# Refining a minibinder against a Pontibacter archease

A cysteine on a helix, next to the edge of a β-sheet, marks the site studied here on an archease family protein (MTH1598/TM1083) from Pontibacter. Structures and binding effects alike were computed from a model of the interface rather than measured.

Target sequence: MNKLTYLPQAANKCLKVEADTPEELFLGTLQGMANLLKEGSCGGDIPSQLIHKISICSADFTSLLMDFLCQTLNLSQSYSAVFCKLSIDQLETTSIDGCLYGHYVEEFIHEIKSIESPEGTVQQPETGTWETALVFGI

Starting minibinder, 83 residues: FPVKKVKVEDKDGNTLTVTYDENGLSVKAVTKSGKWKKLFVKKSDVDKDVAATDKRKLEEMKLEGITKDLAERAAKEFAELLQ

Structure prediction before any mutation:
Amino acid sequence: MNKLTYLPQAANKCLKVEADTPEELFLGTLQGMANLLKEGSCGGDIPSQLIHKISICSADFTSLLMDFLCQTLNLSQSYSAVFCKLSIDQLETTSIDGCLYGHYVEEFIHEIKSIESPEGTVQQPETGTWETALVFGI
Amino acid sequence: FPVKKVKVEDKDGNTLTVTYDENGLSVKAVTKSGKWKKLFVKKSDVDKDVAATDKRKLEEMKLEGITKDLAERAAKEFAELLQ
Repeated sequence: MNKLTYLPQAANKCLKVEADTPEELFLGTLQGMANLLKEGSCGGDIPSQLIHKISICSADFTSLLMDFLCQTLNLSQSYSAVFCKLSIDQLETTSIDGCLYGHYVEEFIHEIKSIESPEGTVQQPETGTWETALVFGI
Repeated sequence: FPVKKVKVEDKDGNTLTVTYDENGLSVKAVTKSGKWKKLFVKKSDVDKDVAATDKRKLEEMKLEGITKDLAERAAKEFAELLQ
């Protein structure tokens, strides 16, 4: 007789973003994460209630996207807010300067406990499109 | 809030970073090949023994290229930093 103990099934959510520009890649991942926190939060005409300036430097572009998402998640948790809009003042391979625009929510539908990029961030050489696949642990 | 942070790197260029700050505890892994993973523990979920929480999260870190030896080094250095 076997005794098996299982962790919760289907805790992970996968998000793939394909974008023509790195700015659109950042926006797509931002909105995908916001939607995991509160479904439909980016689909309405919800006025922005808070603005946070960001200035992030990282070792490479994959790390920059990771650091951007992680810092945004920290802000979401700290303020009980989701950020659906991003204005970019400058975006380079290793840095981003800009502002996040968000709105308060009463509660999140998921707690994000991990973010993983198993394949990193890739620019396709033939088309110039940007791709990333992210796994969120909920 | 005084930030506590350690970073360890193996000979292949893989890194683990442990950060303890006002938001809680996080463990970040970055491999030489560019894969990454970050685990979070919010401040309210960190045990009184912060080093024990860190050790559990380092043991939970699963990412190709990140070894048990590297995780044990990160746990040891973080525990020493907390003293």

The binder's fourth strand paired with the target's sheet, its Trp36, Lys38 and Phe40 forming backbone hydrogen bonds with target Ser117, Ile115 and Lys113, respectively. Binder Lys38 and Phe40 also rested against the target's cysteine, Cys70. Each mutant was made from, and compared with, the current lead, initially this design.

## 1. N23T and K35V

In this binder, N23T with K35V was predicted to reduce binding greatly. Binder Asn23, in a loop, had touched target Asn74 and hydrogen-bonded to Ser78, while binder Lys35, on the fourth strand, lay against target Pro118. The mutant could not be placed reliably, so neither replacement could be singled out.

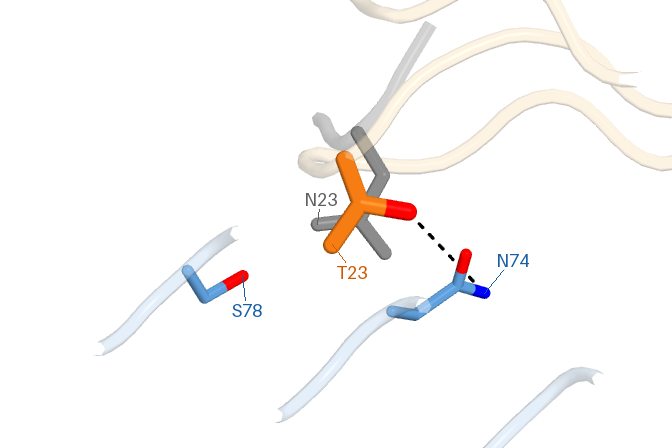
Binder N23T near target Asn74 and Ser78, with the old side chain gray, the new one orange and target residues blue. These views use one predicted model apiece and draw its polar contacts as dashes; the text counts only contacts that most of the models share.

## 2. K37Y and F40N

For predicted binding to the target, K37Y with F40N was very harmful. Binder Lys37 had formed a salt bridge with target Glu116, and Phe40 had covered target Cys70, Leu73 and Ile115. No dependable pose emerged, plausibly because tyrosine lacks the charge and asparagine suits a nonpolar patch poorly.

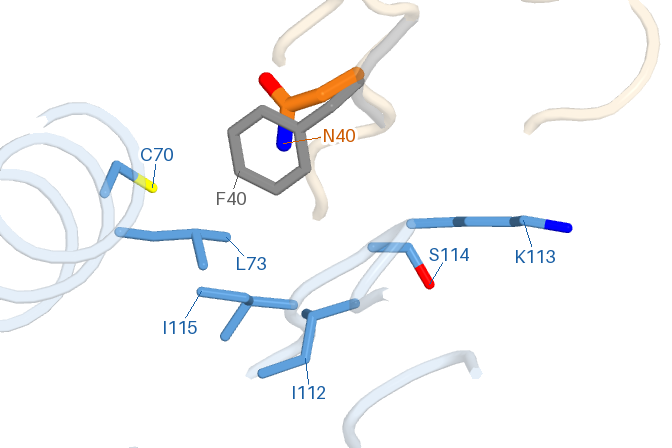
Binder F40N, overlaid on the earlier pose, near target Cys70, Leu73 and Ile115.

## 3. K37R, L39P and F40L

As far as modelled binding went, K37R, L39P and F40L together were severely detrimental, leaving the pose uncertain. Binder Leu39 had only grazed target Lys113 and Ser114, but it lay within the pairing strand. Proline may have distorted that strand, although its effect was not isolated.

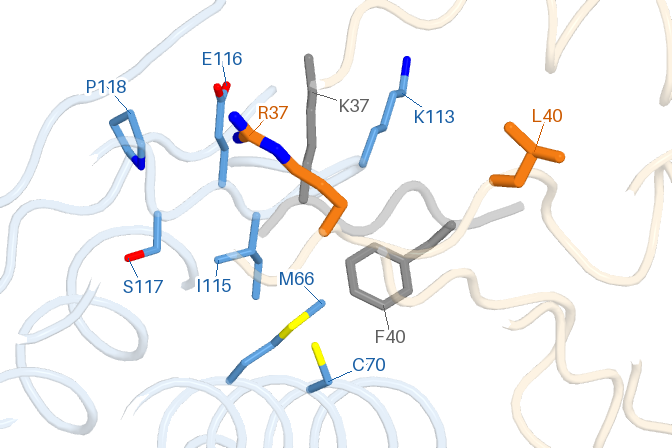
Binder F40L and K37R, overlaid on the earlier pose, near target Cys70, Ile115 and Glu116.

## 4. F40L and K42R

In this binder, F40L with K42R boosted predicted binding. Leu40 kept the backbone bond and packing with target Lys113 but gave up phenylalanine's other contacts, and binder Lys28 lost its salt bridge to target Asp67. Arg42 retained lysine's salt bridge to target Glu111 and added packing there, so its broad charged group may have offset those losses. This mutant became the current lead.

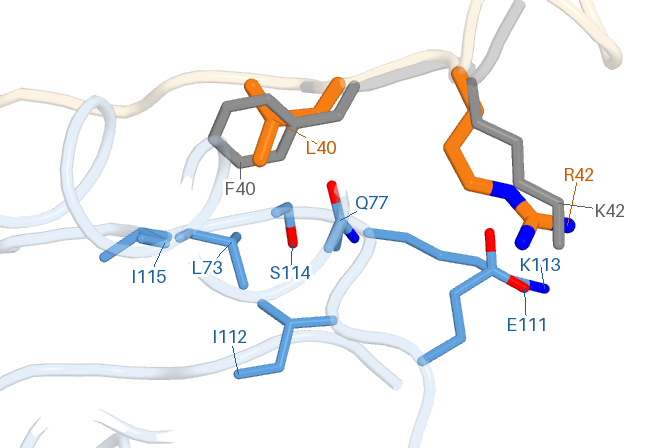
Binder F40L and K42R near target Leu73, Glu111 and Lys113.

## 5. K37P and L40H

For binding to the target, K37P with L40H was computed to be very harmful. No reliable complex was found. Proline removed the charge that had paired with target Glu116 and may have bent the strand, while histidine brought a polar ring to the position facing target Lys113.

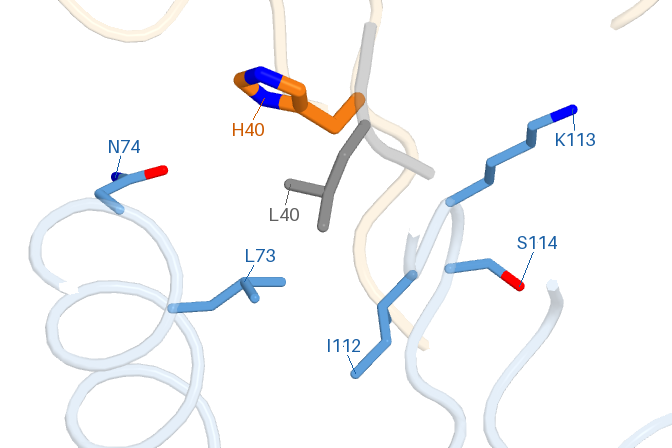
Binder L40H, overlaid on the earlier pose, near target Leu73 and Lys113.

## 6. W36Y and K38Q

As far as predicted binding went, W36Y with K38Q was beneficial. Trp36 had spread across target Thr62, Met66, Leu134 and the sheet edge; the smaller Tyr36 sat against target Ser63 and Met66, keeping the backbone bond to Ser117. Gln38 preserved lysine's contacts with target Cys70 and Ile115.

Binder Lys28 left target Met66 and regained its salt bridge to Asp67, while binder Lys35 eased away from target Pro118. Tyrosine may suit this partly polar helix face, though either replacement could have supplied the gain. Both were carried forward.

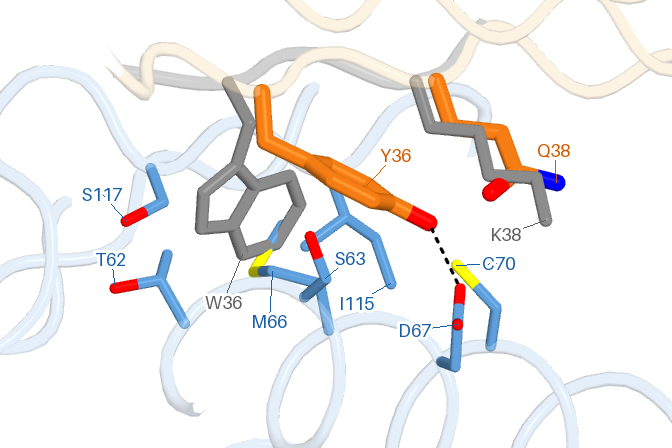
Binder W36Y and K38Q near target Ser63, Met66, Asp67 and Cys70.

## 7. N23D and K35F

In this binder, N23D with K35F sharply reduced predicted binding. Asp23 still touched target Asn74 but lost the hydrogen bond to Ser78, whereas Phe35 gained packing against target Pro118. Both replacements made the binder more negative, a possible drawback at a site bearing several acidic residues.

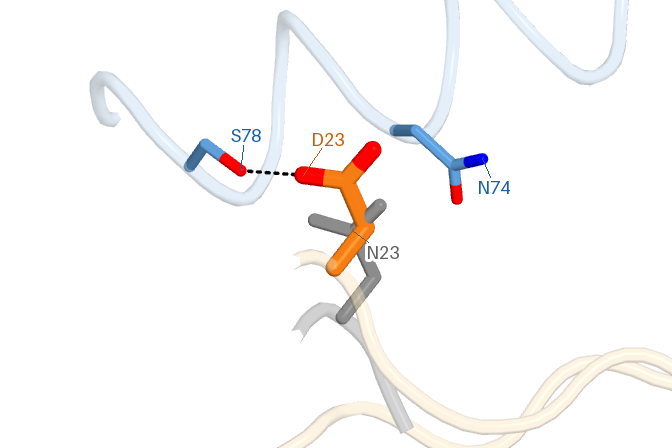
Binder N23D near target Asn74 and Ser78.

## 8. Y36F and L39R

For modelled binding to the target, Y36F with L39R was very harmful. The ring beside target Ser63 and Met66 lost its hydroxyl, and a positive charge arrived where Leu39 had brushed target Lys113. Repulsion was conceivable, but without a trustworthy pose the cause stayed open.

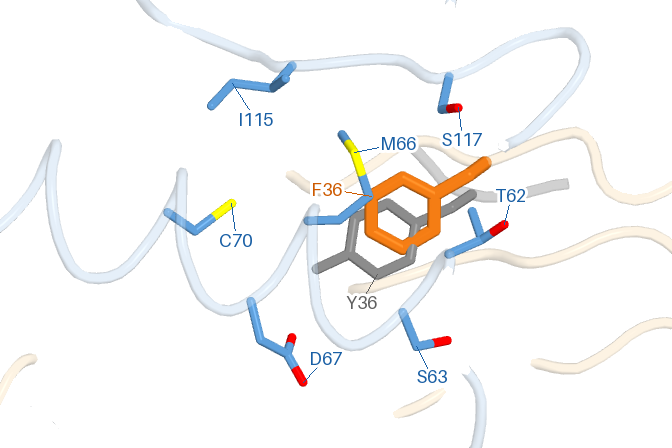
Binder Y36F near target Ser63, Met66 and Asp67.

## 9. Q38K and R42K

As far as computed binding went, Q38K with R42K was roughly neutral. Lys38 matched glutamine's packing against target Cys70 and its backbone bond to Ile115. Lys42 gave up arginine's packing with target Gln77 and Glu111 but kept the salt bridge. Both positions appeared to tolerate lysine, and the current lead stayed in place.

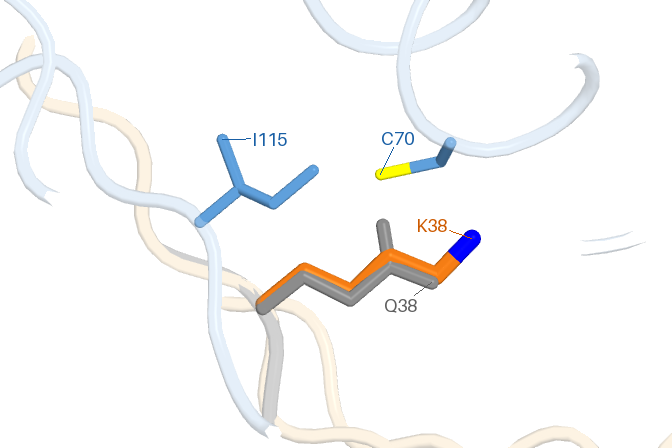
Binder Q38K near target Cys70 and Ile115.

## 10. Y36F and R42K

In this binder, Y36F with R42K was predicted to reduce binding. Phe36 made the same contacts as tyrosine, and Lys42 held target Glu111 while losing Gln77. Because the preceding mutant had tolerated R42K, suspicion fell on the missing hydroxyl, though no lost contact at position 36 confirmed this.

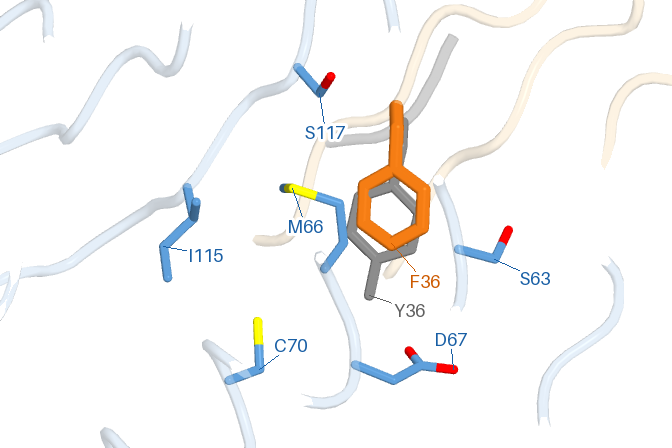
Binder Y36F near target Ser63, Met66 and Ser117.

## 11. L40V and L63V

For predicted binding to the target, L40V with L63V was harmful. Val40 maintained the backbone bond to target Lys113, while binder loop position 63 lost its faint contact with target Glu116. The shorter side chains may have covered the surface less well, but the contacts changed little.

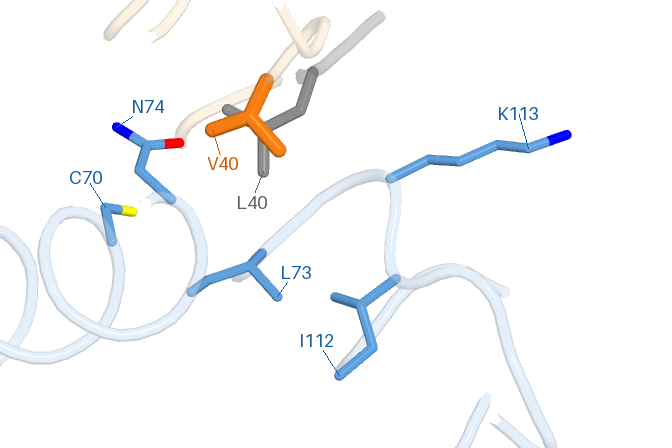
Binder L40V near target Cys70, Leu73 and Lys113.

## 12. Y36F, Q38R and R42K

As far as modelled binding went, combining Y36F, Q38R and R42K was strongly detrimental. The replaced residues had met target Met66, Cys70 and Glu111, respectively, and the mutant found no convincing pose. The result fitted a preference for tyrosine at binder position 36, although Arg38 could also have contributed.

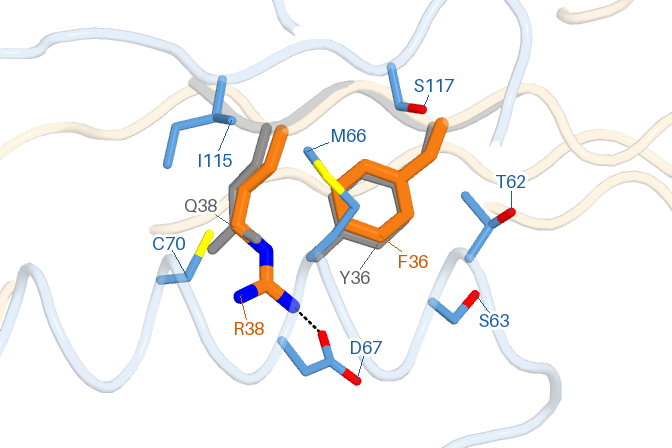
Binder Y36F and Q38R near target Met66, Asp67 and Cys70.

## 13. R42K and K48D

In this binder, R42K with K48D improved predicted binding. The contacts did not explain why: Lys42 only skimmed target Glu111, where arginine had formed a salt bridge, and binder loop position 48 made no lasting target contact before or after. The mutant became the current lead.

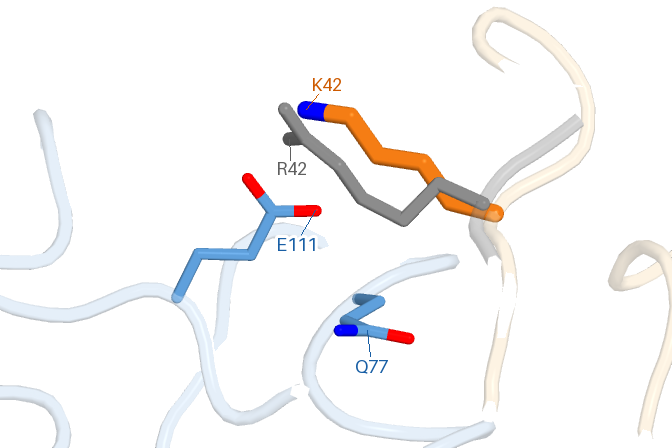
Binder R42K near target Gln77 and Glu111.

## 14. N23S, K37D and L40I

For computed binding to the target, N23S, K37D and L40I together were very harmful, and no pose could be trusted. Asp37 put a negative charge where lysine had paired with target Glu116, making repulsion plausible. The shorter Ser23 and β-branched Ile40 might also have disturbed contacts with target Ser78 and Lys113.

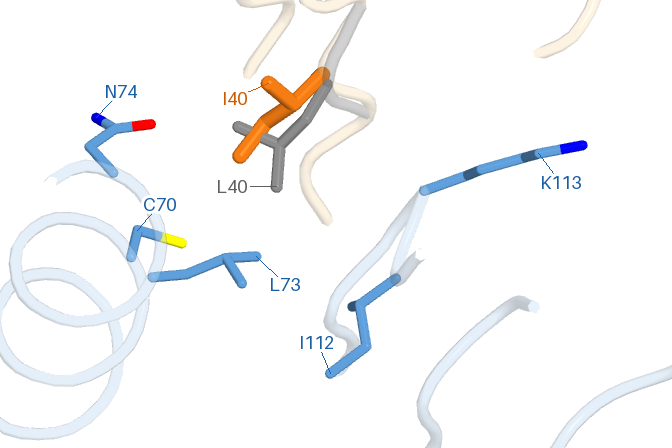
Binder L40I, overlaid on the earlier pose, near target Cys70, Leu73 and Lys113.

## 15. L40M, K43L and E59K

As far as predicted binding went, the set of L40M, K43L and E59K was beneficial. Where leucine had engaged only target Lys113, Met40 kept the backbone bond and reached target Cys70, Leu73, Ser114 and Ile115. Its flexible, unbranched chain probably fitted this largely nonpolar patch better.

Binder positions 43, in a loop, and 59, in the first helix, made no persistent target contact, though indirect effects remained possible. Binder Asn23 lost its hydrogen bond to target Ser78. All three replacements entered the current lead.

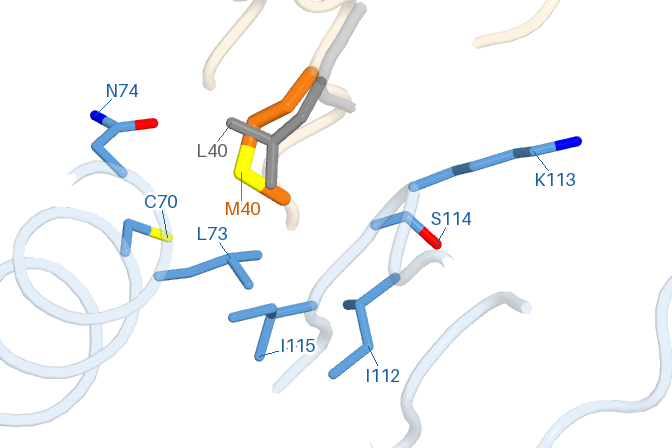
Binder L40M near target Cys70, Leu73, Ser114 and Ile115.

## 16. K35V and L39S

In this binder, K35V with L39S lowered predicted binding. Lys35 had hydrogen-bonded to the backbone of target Pro118, against which valine merely packed. Ser39 remained marginal to the interface, yet binder Lys37 lost its salt bridge to target Glu116 and binder Met40 lost contact with target Leu73, suggesting a disturbance along the strand.

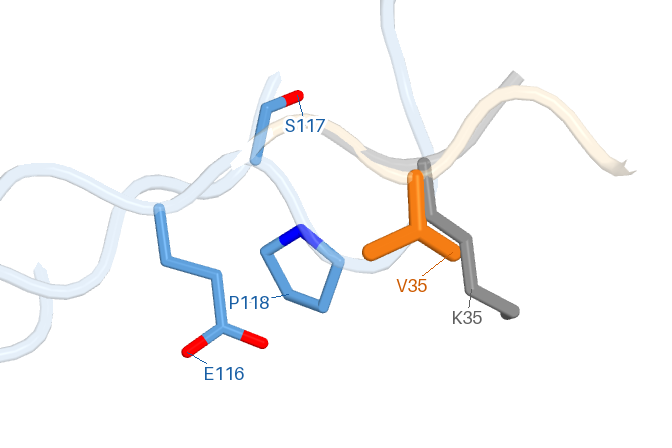
Binder K35V near target Glu116, Ser117 and Pro118.

## 17. K42T and L63I

For modelled binding to the target, K42T with L63I was harmful. Thr42, like lysine, hardly reached target Glu111, but it lacked the charge to attract it from a distance. Binder Ile63 only grazed target Glu116, where leucine had packed. Either change could have accounted for the decline.

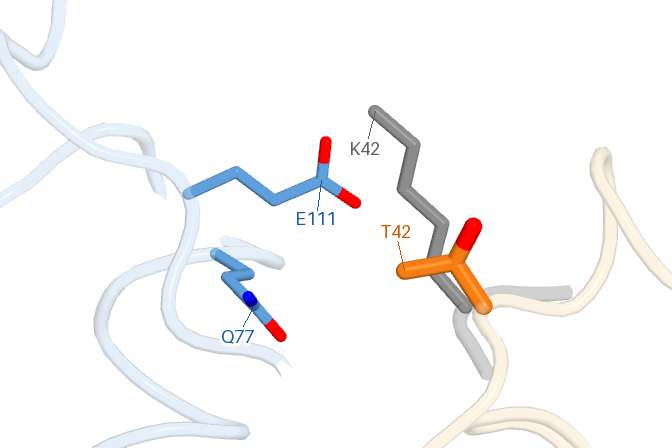
Binder K42T near target Gln77 and Glu111.

## 18. L39V and K42L

As far as computed binding went, L39V with K42L was severely detrimental. The binder adopted a different pose, with Val39 against target Glu116. Leu42 took over Met40's former role, touching target Cys70 and Leu73 and bonding to the Lys113 backbone. A nonpolar residue at position 42 may have drawn the strand out of register.

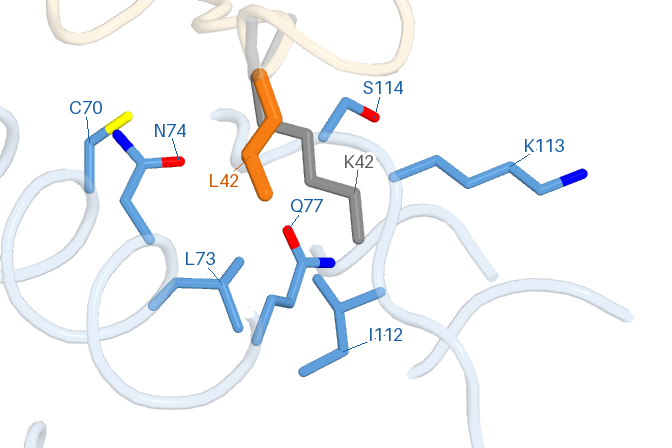
Binder K42L, with the old binder overlaid on the new pose, near target Cys70, Leu73 and Lys113.

## 19. N23H and Y36R

In this binder, N23H with Y36R greatly reduced predicted binding. His23 restored a hydrogen bond to target Ser78. Arg36 gained a salt bridge to target Asp60 and a hydrogen bond to Ser63, but lost the hydrogen bond that Tyr36 made to target Asp67 in the current lead. That loss may have mattered, but the contacts alone did not explain so large a decline.

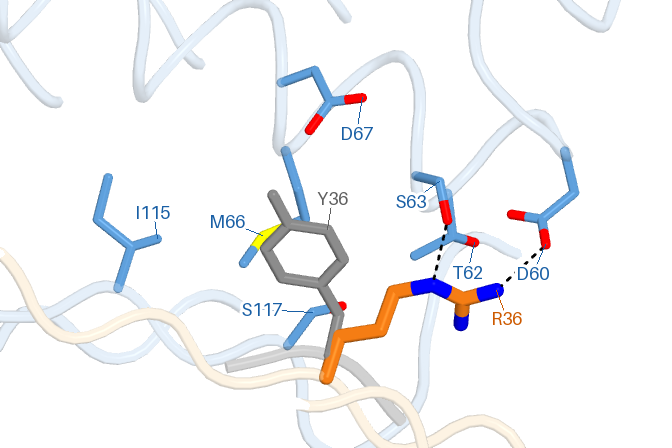
Binder Y36R near target Asp60, Ser63, Met66 and Asp67.

## What this target wants from a binder

Mutant 15 was the best design overall, with a confidently modelled interface and far better predicted binding than the start. It carried W36Y, K38Q, F40M, K43L, K48D and E59K.

Final sequence: FPVKKVKVEDKDGNTLTVTYDENGLSVKAVTKSGKYKQLMVKLSDVDDDVAATDKRKLKEMKLEGITKDLAERAAKEFAELLQ

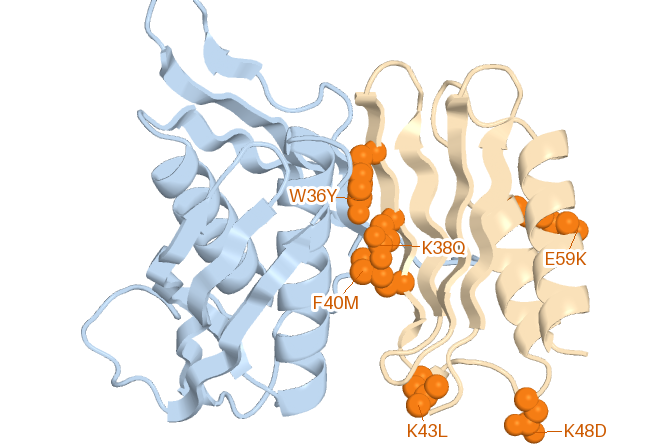
The final complex, with the target pale blue, the binder pale orange and side chains that differ from the start as orange spheres.

The predictions favored a binder strand whose positions 36, 38 and 40 paired with the backbone of target Ser117, Ile115 and Lys113. Its preferred side chains were tyrosine at 36, touching target Met66 and hydrogen-bonding to Asp67; glutamine or lysine at 38, against target Cys70; and flexible, nonpolar methionine at 40, across target Cys70, Leu73 and Ile115. Around this core, binder Lys28 and Lys37 paired with target Asp67 and Glu116, while binder Asn23, Lys35 and Leu63 met target Asn74, Pro118 and Glu116. Binder position 42 fared best as lysine or arginine.

The predictions disfavored mutants with proline in the pairing strand, phenylalanine or arginine at 36, polar or β-branched residues at 40, or an uncharged residue at 42. Every mutant that replaced binder Asn23, Lys35, Lys37, Leu39 or Leu63 also fared worse. Because replacements always came in groups, each of these preferences remained an inference.